How does a protein grip helices whose leucines lie among arginines and glutamates? It has to cover hydrocarbon while giving nearby charges either a partner or access to water. That is the problem a nanobody faces on our target, a Spo0E-like sporulation regulatory protein from Ruminococcus.

The target sequence, possibly one domain of the protein: MTELISNYTHSRALVRQRITELSQLRRKLLECGDSRRAQELDLDRRIRLLYEEHGELQQVISHLTSYRRG

The starting nanobody: EVQLVESGGRLVRTGGSLRLSCAASGLTFFGYEMSWFRQAPGKEREVVADIGAFLGSTWHADFVKGRFTISRDNAKNTVYLQMNSLKPEDTAVYYCARGGGGGGDEYDHWGQGTQVTVSS

Predicted complex (target, then binder):
Amino acid sequence: MTELISNYTHSRALVRQRITELSQLRRKLLECGDSRRAQELDLDRRIRLLYEEHGELQQVISHLTSYRRG
Amino acid sequence: EVQLVESGGRLVRTGGSLRLSCAASGLTFFGYEMSWFRQAPGKEREVVADIGAFLGSTWHADFVKGRFTISRDNAKNTVYLQMNSLKPEDTAVYYCARGGGGGGDEYDHWGQGTQVTVSS
């Protein structure tokens, strides 16, 4: 139980880091006017998926934490 | 050198189904975003579906939504694309790709592709 929570928490942190990386890249490209490059990398789609995965990880962590308390 | 290997592409009739597989040895898919792309003759490569790094959140392009499903089996180090209700417009070479890490965020490994041909 505790090991599972730790593993999912680490995975959530990695997803958050990747959201930051892609969001910073997207911002930089748009600020430089390179919207074609941002569209070719399809950063909006990829960032949206990462937020979805972050939410799923949060749900799993919360569920596991409630079992530990119960 | 390690490569992703796609399989399962073949000729099928309109309305048929196929399951594509993407596997590798010496290269882990767990912890990486995985995607399917396709490229038809004379067209640019386009993304078909994505799957998330850990829990399998998915995204599908509108032109395949409801017909194609991406999935992964981390124990087998394999990603799948289930293709239903195939149309002639789905004819293409299908590629799998592993999302890269770090700040540059390109896909860091690609397969050589598997041909899917959908006839009337």
């Amino acid at each position: 139980m505790t090991e599972l929570i730790s593993n999912y928490t680490h995975s959530r942190a990695l997803v958050r880091q990747r959201i930051t990386e892609l969001s910073q890249l997207r911002r930089k490209l748009l600020e430089c006017g390179d919207s074609r490059r941002a569209q070719e990398l399809d950063l909006d789609r990829r960032i949206r998926l990462l937020y979805e995965e972050h939410g799923e990880l949060q749900q799993v962590i919360s569920h596991l934490t409630s079992y530990r308390r119960g | 050198e390690v490569q992703l290997v796609e399989s399962g592409g073949r000729l099928v009739r309109t309305g048929g189904s196929l399951r594509l597989s993407c596997a590798a040895s010496g290269l882990t898919f767990f912890g990486y975003e995985m995607s399917w792309f396709r490229q038809a003759p004379g067209k640019e490569r386009e993304v078909v579906a994505d799957i998330g790094a850990f829990l399998g959140s998915t995204w599908h392009a509108d032109f395949v939504k409801g017909r194609f499903t991406i999935s992964r089996d981390n124990a087998k180090n394999t990603v799948y694309l289930q293709m239903n209700s195939l149309k002639p417009e789905d004819t293409a070479v299908y590629y799998c790709a592993r999302g890269g890490g770090g700040g540059g965020d390109e896909y860091d490994h690609w397969g050589q592709g598997t041909q899917v041909t959908v006839s009337s």

Every structure and outcome here is computed, and none is measured. Numbering runs sequentially along each chain, without an antibody scheme.

At the outset, the binder's Glu33 and Asp50 form salt bridges with target Arg18 and Arg45, while its CDR2 residues Phe54 and Leu55 cover nonpolar surface. Each candidate mutates the best binder so far, the incumbent.

We begin with Ser57→Asn in CDR2 and Gly102→Arg in CDR3, which together are predicted to impair binding. Ser57 rests against target Glu52 and hydrogen-bonds to Glu56, while Gly102 only grazes target Glu21. The candidate has no reliable pose, and we cannot divide the blame.

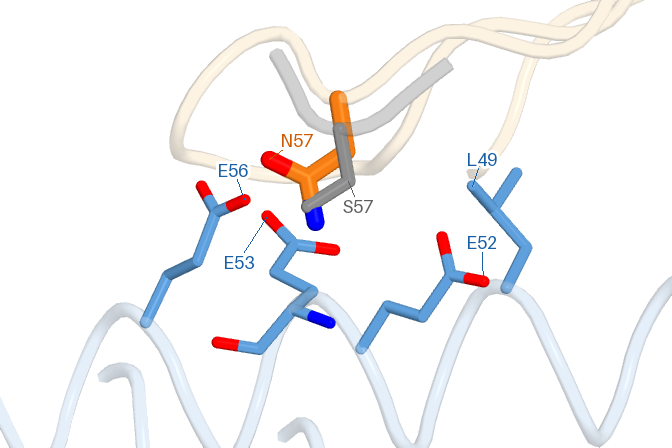
Ser57→Asn near target Glu52 and Glu56, with the old side chain gray, the new one orange and target residues blue. In every panel, a dashed line is a polar contact in that particular model; the discussion ignores those that don't recur across predictions.

Gly102→Val, alone, leaves predicted binding about the same. Valine merely brushes target Gln17 and Glu21, and although the binder's Gly101 gains a backbone hydrogen bond to target Arg18, the incumbent stays.

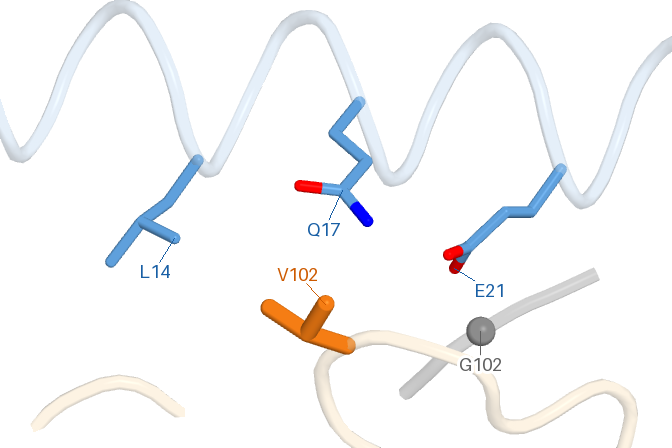
Gly102→Val near target Gln17 and Glu21, with the old binder laid onto the new pose.

With Gly99→Trp and Gly100→Ala in CDR3, the nanobody is predicted to bind far better. Position 99, previously without a steady contact, now lies against target Arg46, Leu49 and Leu50. A broad indole plausibly suits both the leucines and the arginine's hydrocarbon stem. Position 100 gives up its backbone hydrogen bond to target Arg18 and just skims Arg46; the binder's Gly31 now bonds to Arg18 instead, and its Phe54 loses contact with target Leu14 and Glu53. The mutations share the credit, and both carry forward.

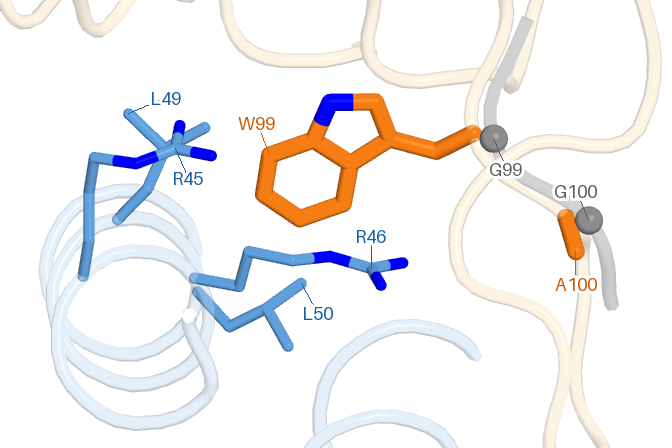
Gly99→Trp and Gly100→Ala with target Arg46, Leu49 and Leu50.

Next, Gly31→Glu in CDR1 and Asp50→Glu in CDR2 give a much poorer predicted binder. The original residues hold target Arg18 through the backbone and Arg45 through a salt bridge, respectively. Added length might disturb either arrangement, but no dependable pose tells us which.

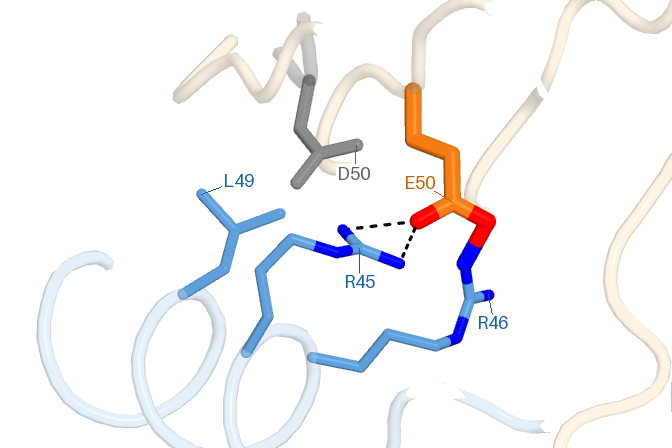
Asp50→Glu with target Arg45, Arg46 and Leu49.

Ser35→Asp, at the end of CDR1, is far less likely to bind, by the model. Serine hardly reaches target Arg45, and no credible pose supports a new salt bridge. Perhaps this spot is too sheltered for a carboxylate, which is costly to strip of water.

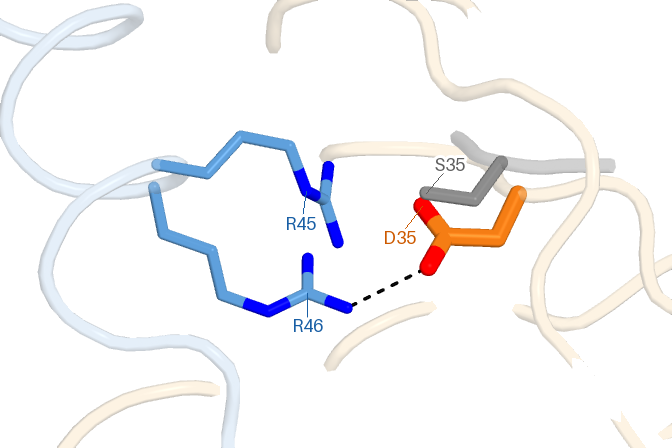
Ser35→Asp near target Arg45 and Arg46.

Combining Leu55→His in CDR2 with Trp99→Tyr is predicted to impair binding severely. Leu55 covers target Glu56, Leu57 and Val60, and Trp99 covers the patch around target Leu49. Both replacements are more polar and may suit those surfaces less, though their placement is uncertain.

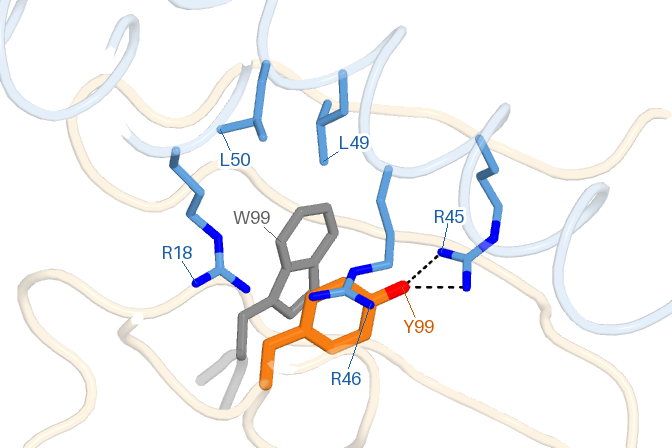
Trp99→Tyr with target Arg46, Leu49 and Leu50.

The CDR1 pair Tyr32→Glu and Ser35→Glu is predicted to bind much worse. Tyr32 has no steady target contact and Ser35 only a marginal one, so direct contacts explain little. The pose is unresolved, but the result fits the idea that position 35 dislikes an acid.

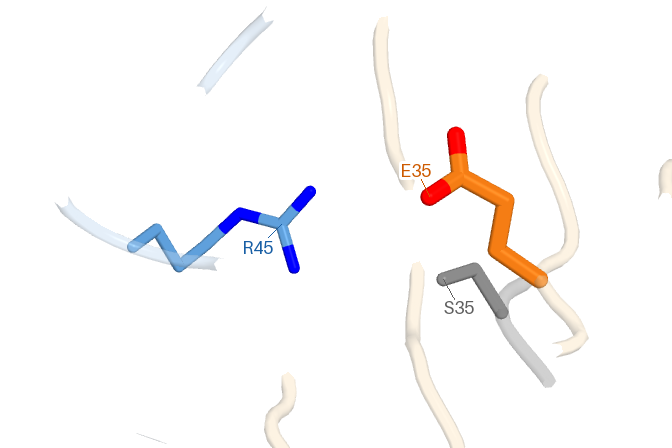
Ser35→Glu beside target Arg45.

Now take Glu33→Val in CDR1 with Ala100→Leu, a far poorer predicted binder. Glu33 pairs with target Arg18 and leans on Leu49 and Glu53. Valine removes the like charge near Glu53 but cannot make the salt bridge, while leucine adds bulk near target Arg46. Without a trustworthy pose, either could be responsible.

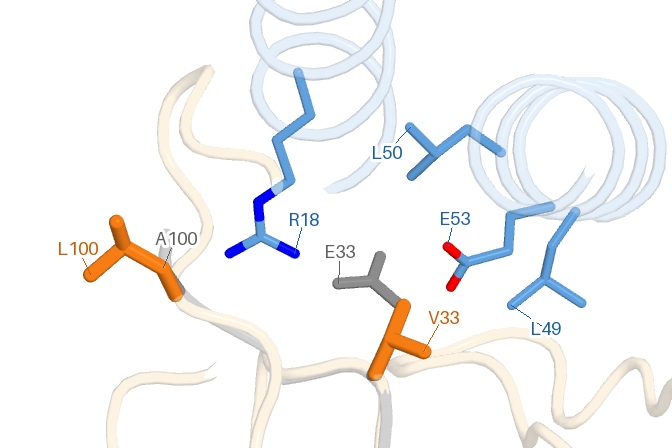
Glu33→Val and Ala100→Leu laid onto the earlier pose, with target Arg18, Leu49 and Glu53.

Glu33→Asp by itself is predicted to bind far worse. The charge survives, yet the model cannot settle the complex. Aspartate is one methylene shorter, which suggests that reaching target Arg18 takes length as well as charge.

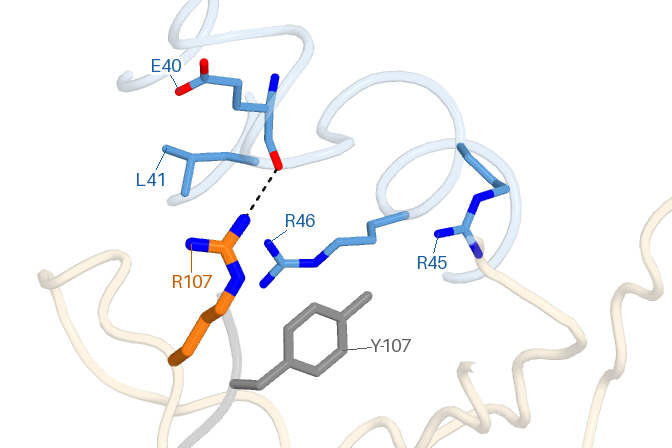
Tyr107→Arg near target Arg45 and Arg46.Tyr107→Arg in CDR3, tried just before that aspartate and on the same incumbent, is much less likely to bind, by the model. Tyrosine hydrogen-bonds to target Arg45. No firm pose emerges, but a positive charge beside that arginine would plausibly be repelled.

Glu33→Asp thus follows a change of charge with a change of length alone, and neither is kept.

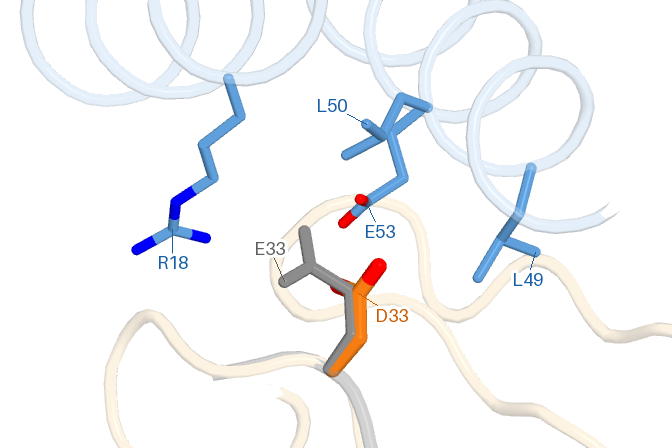
Glu33→Asp laid onto the earlier pose, with target Arg18 and Glu53.

In CDR2, Gly52→Arg is predicted to impair binding greatly. Glycine lightly touches target Leu49 and Glu53. Arginine could in principle pair with that glutamate, but it finds no convincing placement, perhaps for lack of room.

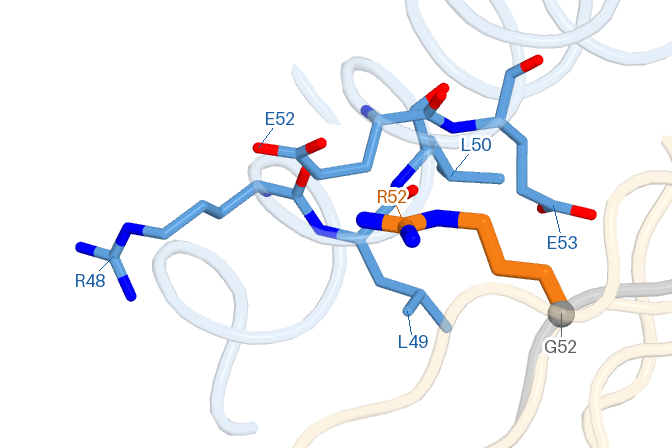
Gly52→Arg laid onto the earlier pose, with target Leu49 and Glu53.

Trp99→Tyr, this time alone, makes a far poorer predicted binder. The contacts with target Arg46, Leu49 and Leu50 give way to an uncertain complex. An aromatic ring is apparently insufficient here, and the indole's larger nonpolar face probably matters.

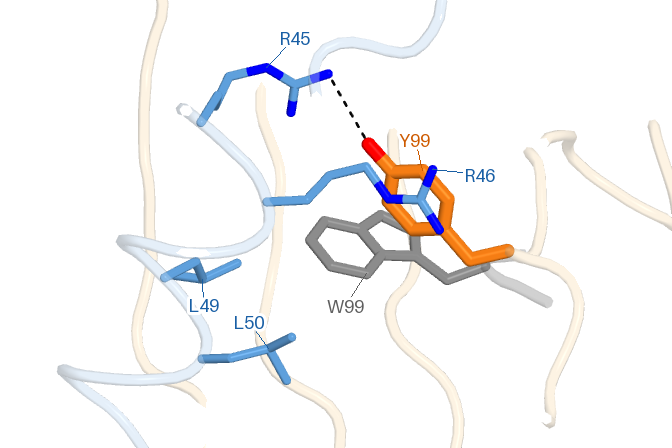
Trp99→Tyr among target Arg45, Arg46, Leu49 and Leu50.

Glu106→Leu in CDR3 is predicted to improve binding. Glutamate only brushes target Leu41 and Arg46, and leucine only Arg46, so the benefit looks indirect. The neighbouring Tyr107 now rests on target Asp42 and hydrogen-bonds to it, and the binder's Asp50 settles against target Arg45. Removing a negative charge may let the loop approach Asp42. This candidate becomes the incumbent.

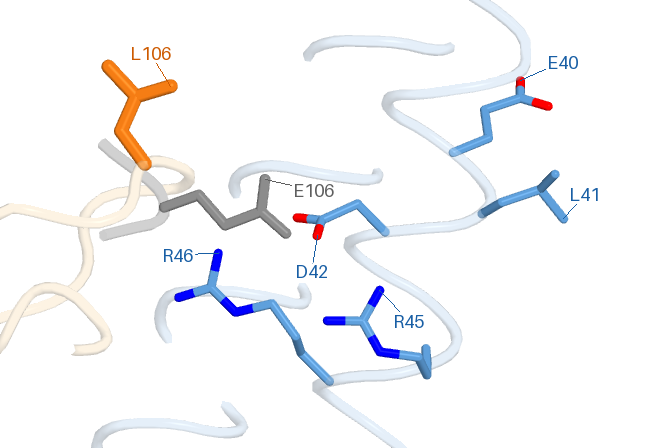
Glu106→Leu with target Leu41, Asp42 and Arg46.

On that background, Trp99→Tyr with Asp105→Met in CDR3 is predicted to bind much worse. Asp105 has no steady partner on the target, and the candidate cannot be placed reliably. Losing the indole is the likelier cause, given how tyrosine fares alone.

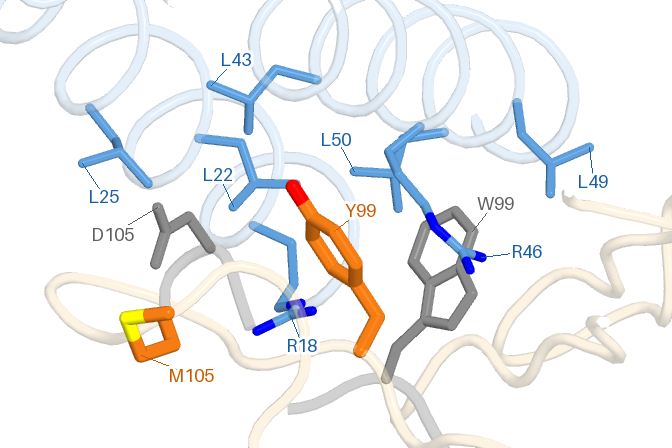
Trp99→Tyr and Asp105→Met with target Leu25, Arg46, Leu49 and Leu50.

Gly52→Leu with Gly104→Arg, in CDR2 and CDR3, is far less likely to bind, by the model. Leucine does press against target Leu49 and Glu53, while arginine loses the glycine's faint touch on target Leu25. The binder's Phe54 regains target Glu53, but Asp50 stops packing against target Arg45, and Ser57 loses its backbone hydrogen bond to target Glu56. Bulk at 52 may displace its neighbours, which would also fit the arginine tried there.

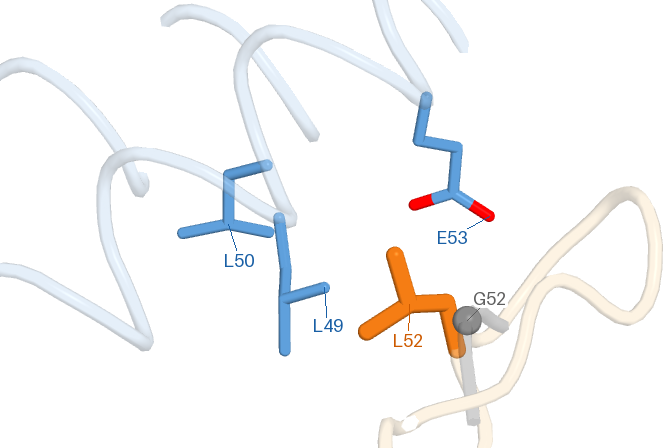
Gly52→Leu against target Leu49, Leu50 and Glu53.

Trp59→Tyr in CDR2 and Trp99→Asp produce a much poorer predicted binder. Position 59 still lies against target Arg45. Asp99 forms a salt bridge with target Arg46 but abandons Leu49 and Leu50, and the binder's Tyr107 loses target Asp42 and Arg46. A new ion pair seems a poor trade for that covered surface.

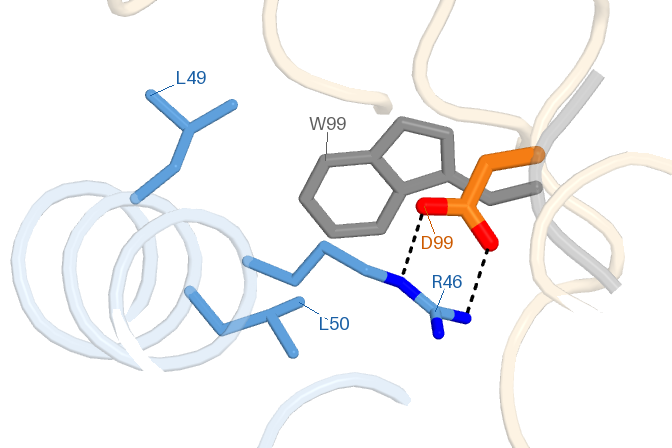
Trp99→Asp with target Arg46, Leu49 and Leu50.

Leu55→His on its own is predicted to bind worse. Histidine keeps the contacts with target Glu56 and Leu57 and adds a backbone hydrogen bond to Glu53. However, the binder again loses Asp50's packing and Ser57's backbone bond, so leucine may seat CDR2 better.

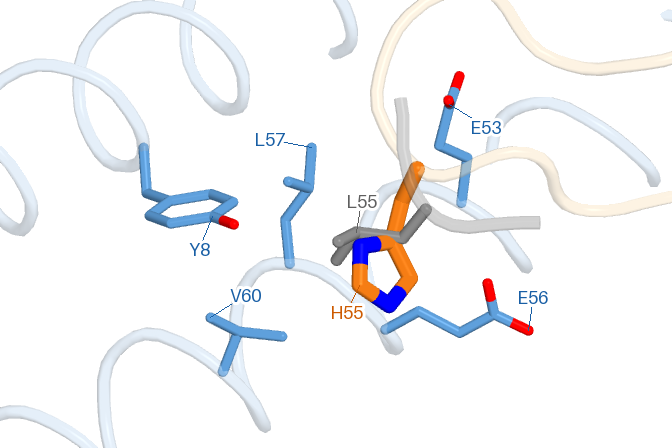
Leu55→His near target Glu53, Glu56 and Leu57.

Ala53→Gly in CDR2 and Gly103→Ala in CDR3 are together predicted to impair binding. Their own contacts persist: a backbone hydrogen bond to target Glu53 and a light touch on Glu21, respectively. The same Asp50 and Ser57 interactions disappear, possibly because loop flexibility changes.

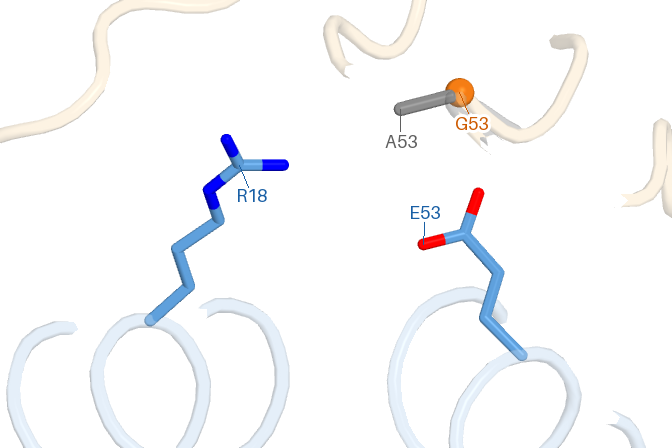
Ala53→Gly with target Arg18 and Glu53.

The best design overall therefore carries Gly99→Trp, Gly100→Ala and Glu106→Leu. It is predicted to bind far better than the start, with moderate confidence in its interface.

Its sequence: EVQLVESGGRLVRTGGSLRLSCAASGLTFFGYEMSWFRQAPGKEREVVADIGAFLGSTWHADFVKGRFTISRDNAKNTVYLQMNSLKPEDTAVYYCARWAGGGGDLYDHWGQGTQVTVSS

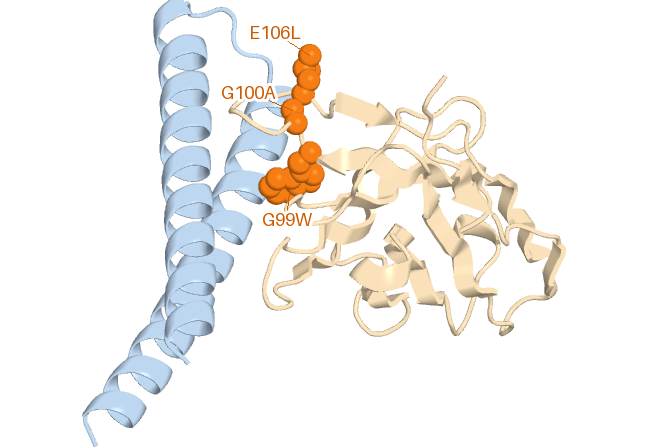
The final complex, with the target pale blue, the binder pale orange and side chains that differ from the start as orange spheres.

So what does this target want? The predictions favor tryptophan at binder position 99, spread over target Arg46, Leu49 and Leu50. Around it they favor acids of suitable reach, Glu33 for target Arg18 and Asp50 for target Arg45, with the binder's Val47 and Trp59 also flanking Arg45. They retain nonpolar Phe54 and Leu55 near target Leu57, Ser57 bonded to target Glu56, and leucine at 106 beside a Tyr107 that bonds to target Asp42 and Arg45. In the binder, they argue against tyrosine at 99, a shorter acid at 33, an acid at 35, bulk at 52, histidine at 55 and arginine at 107.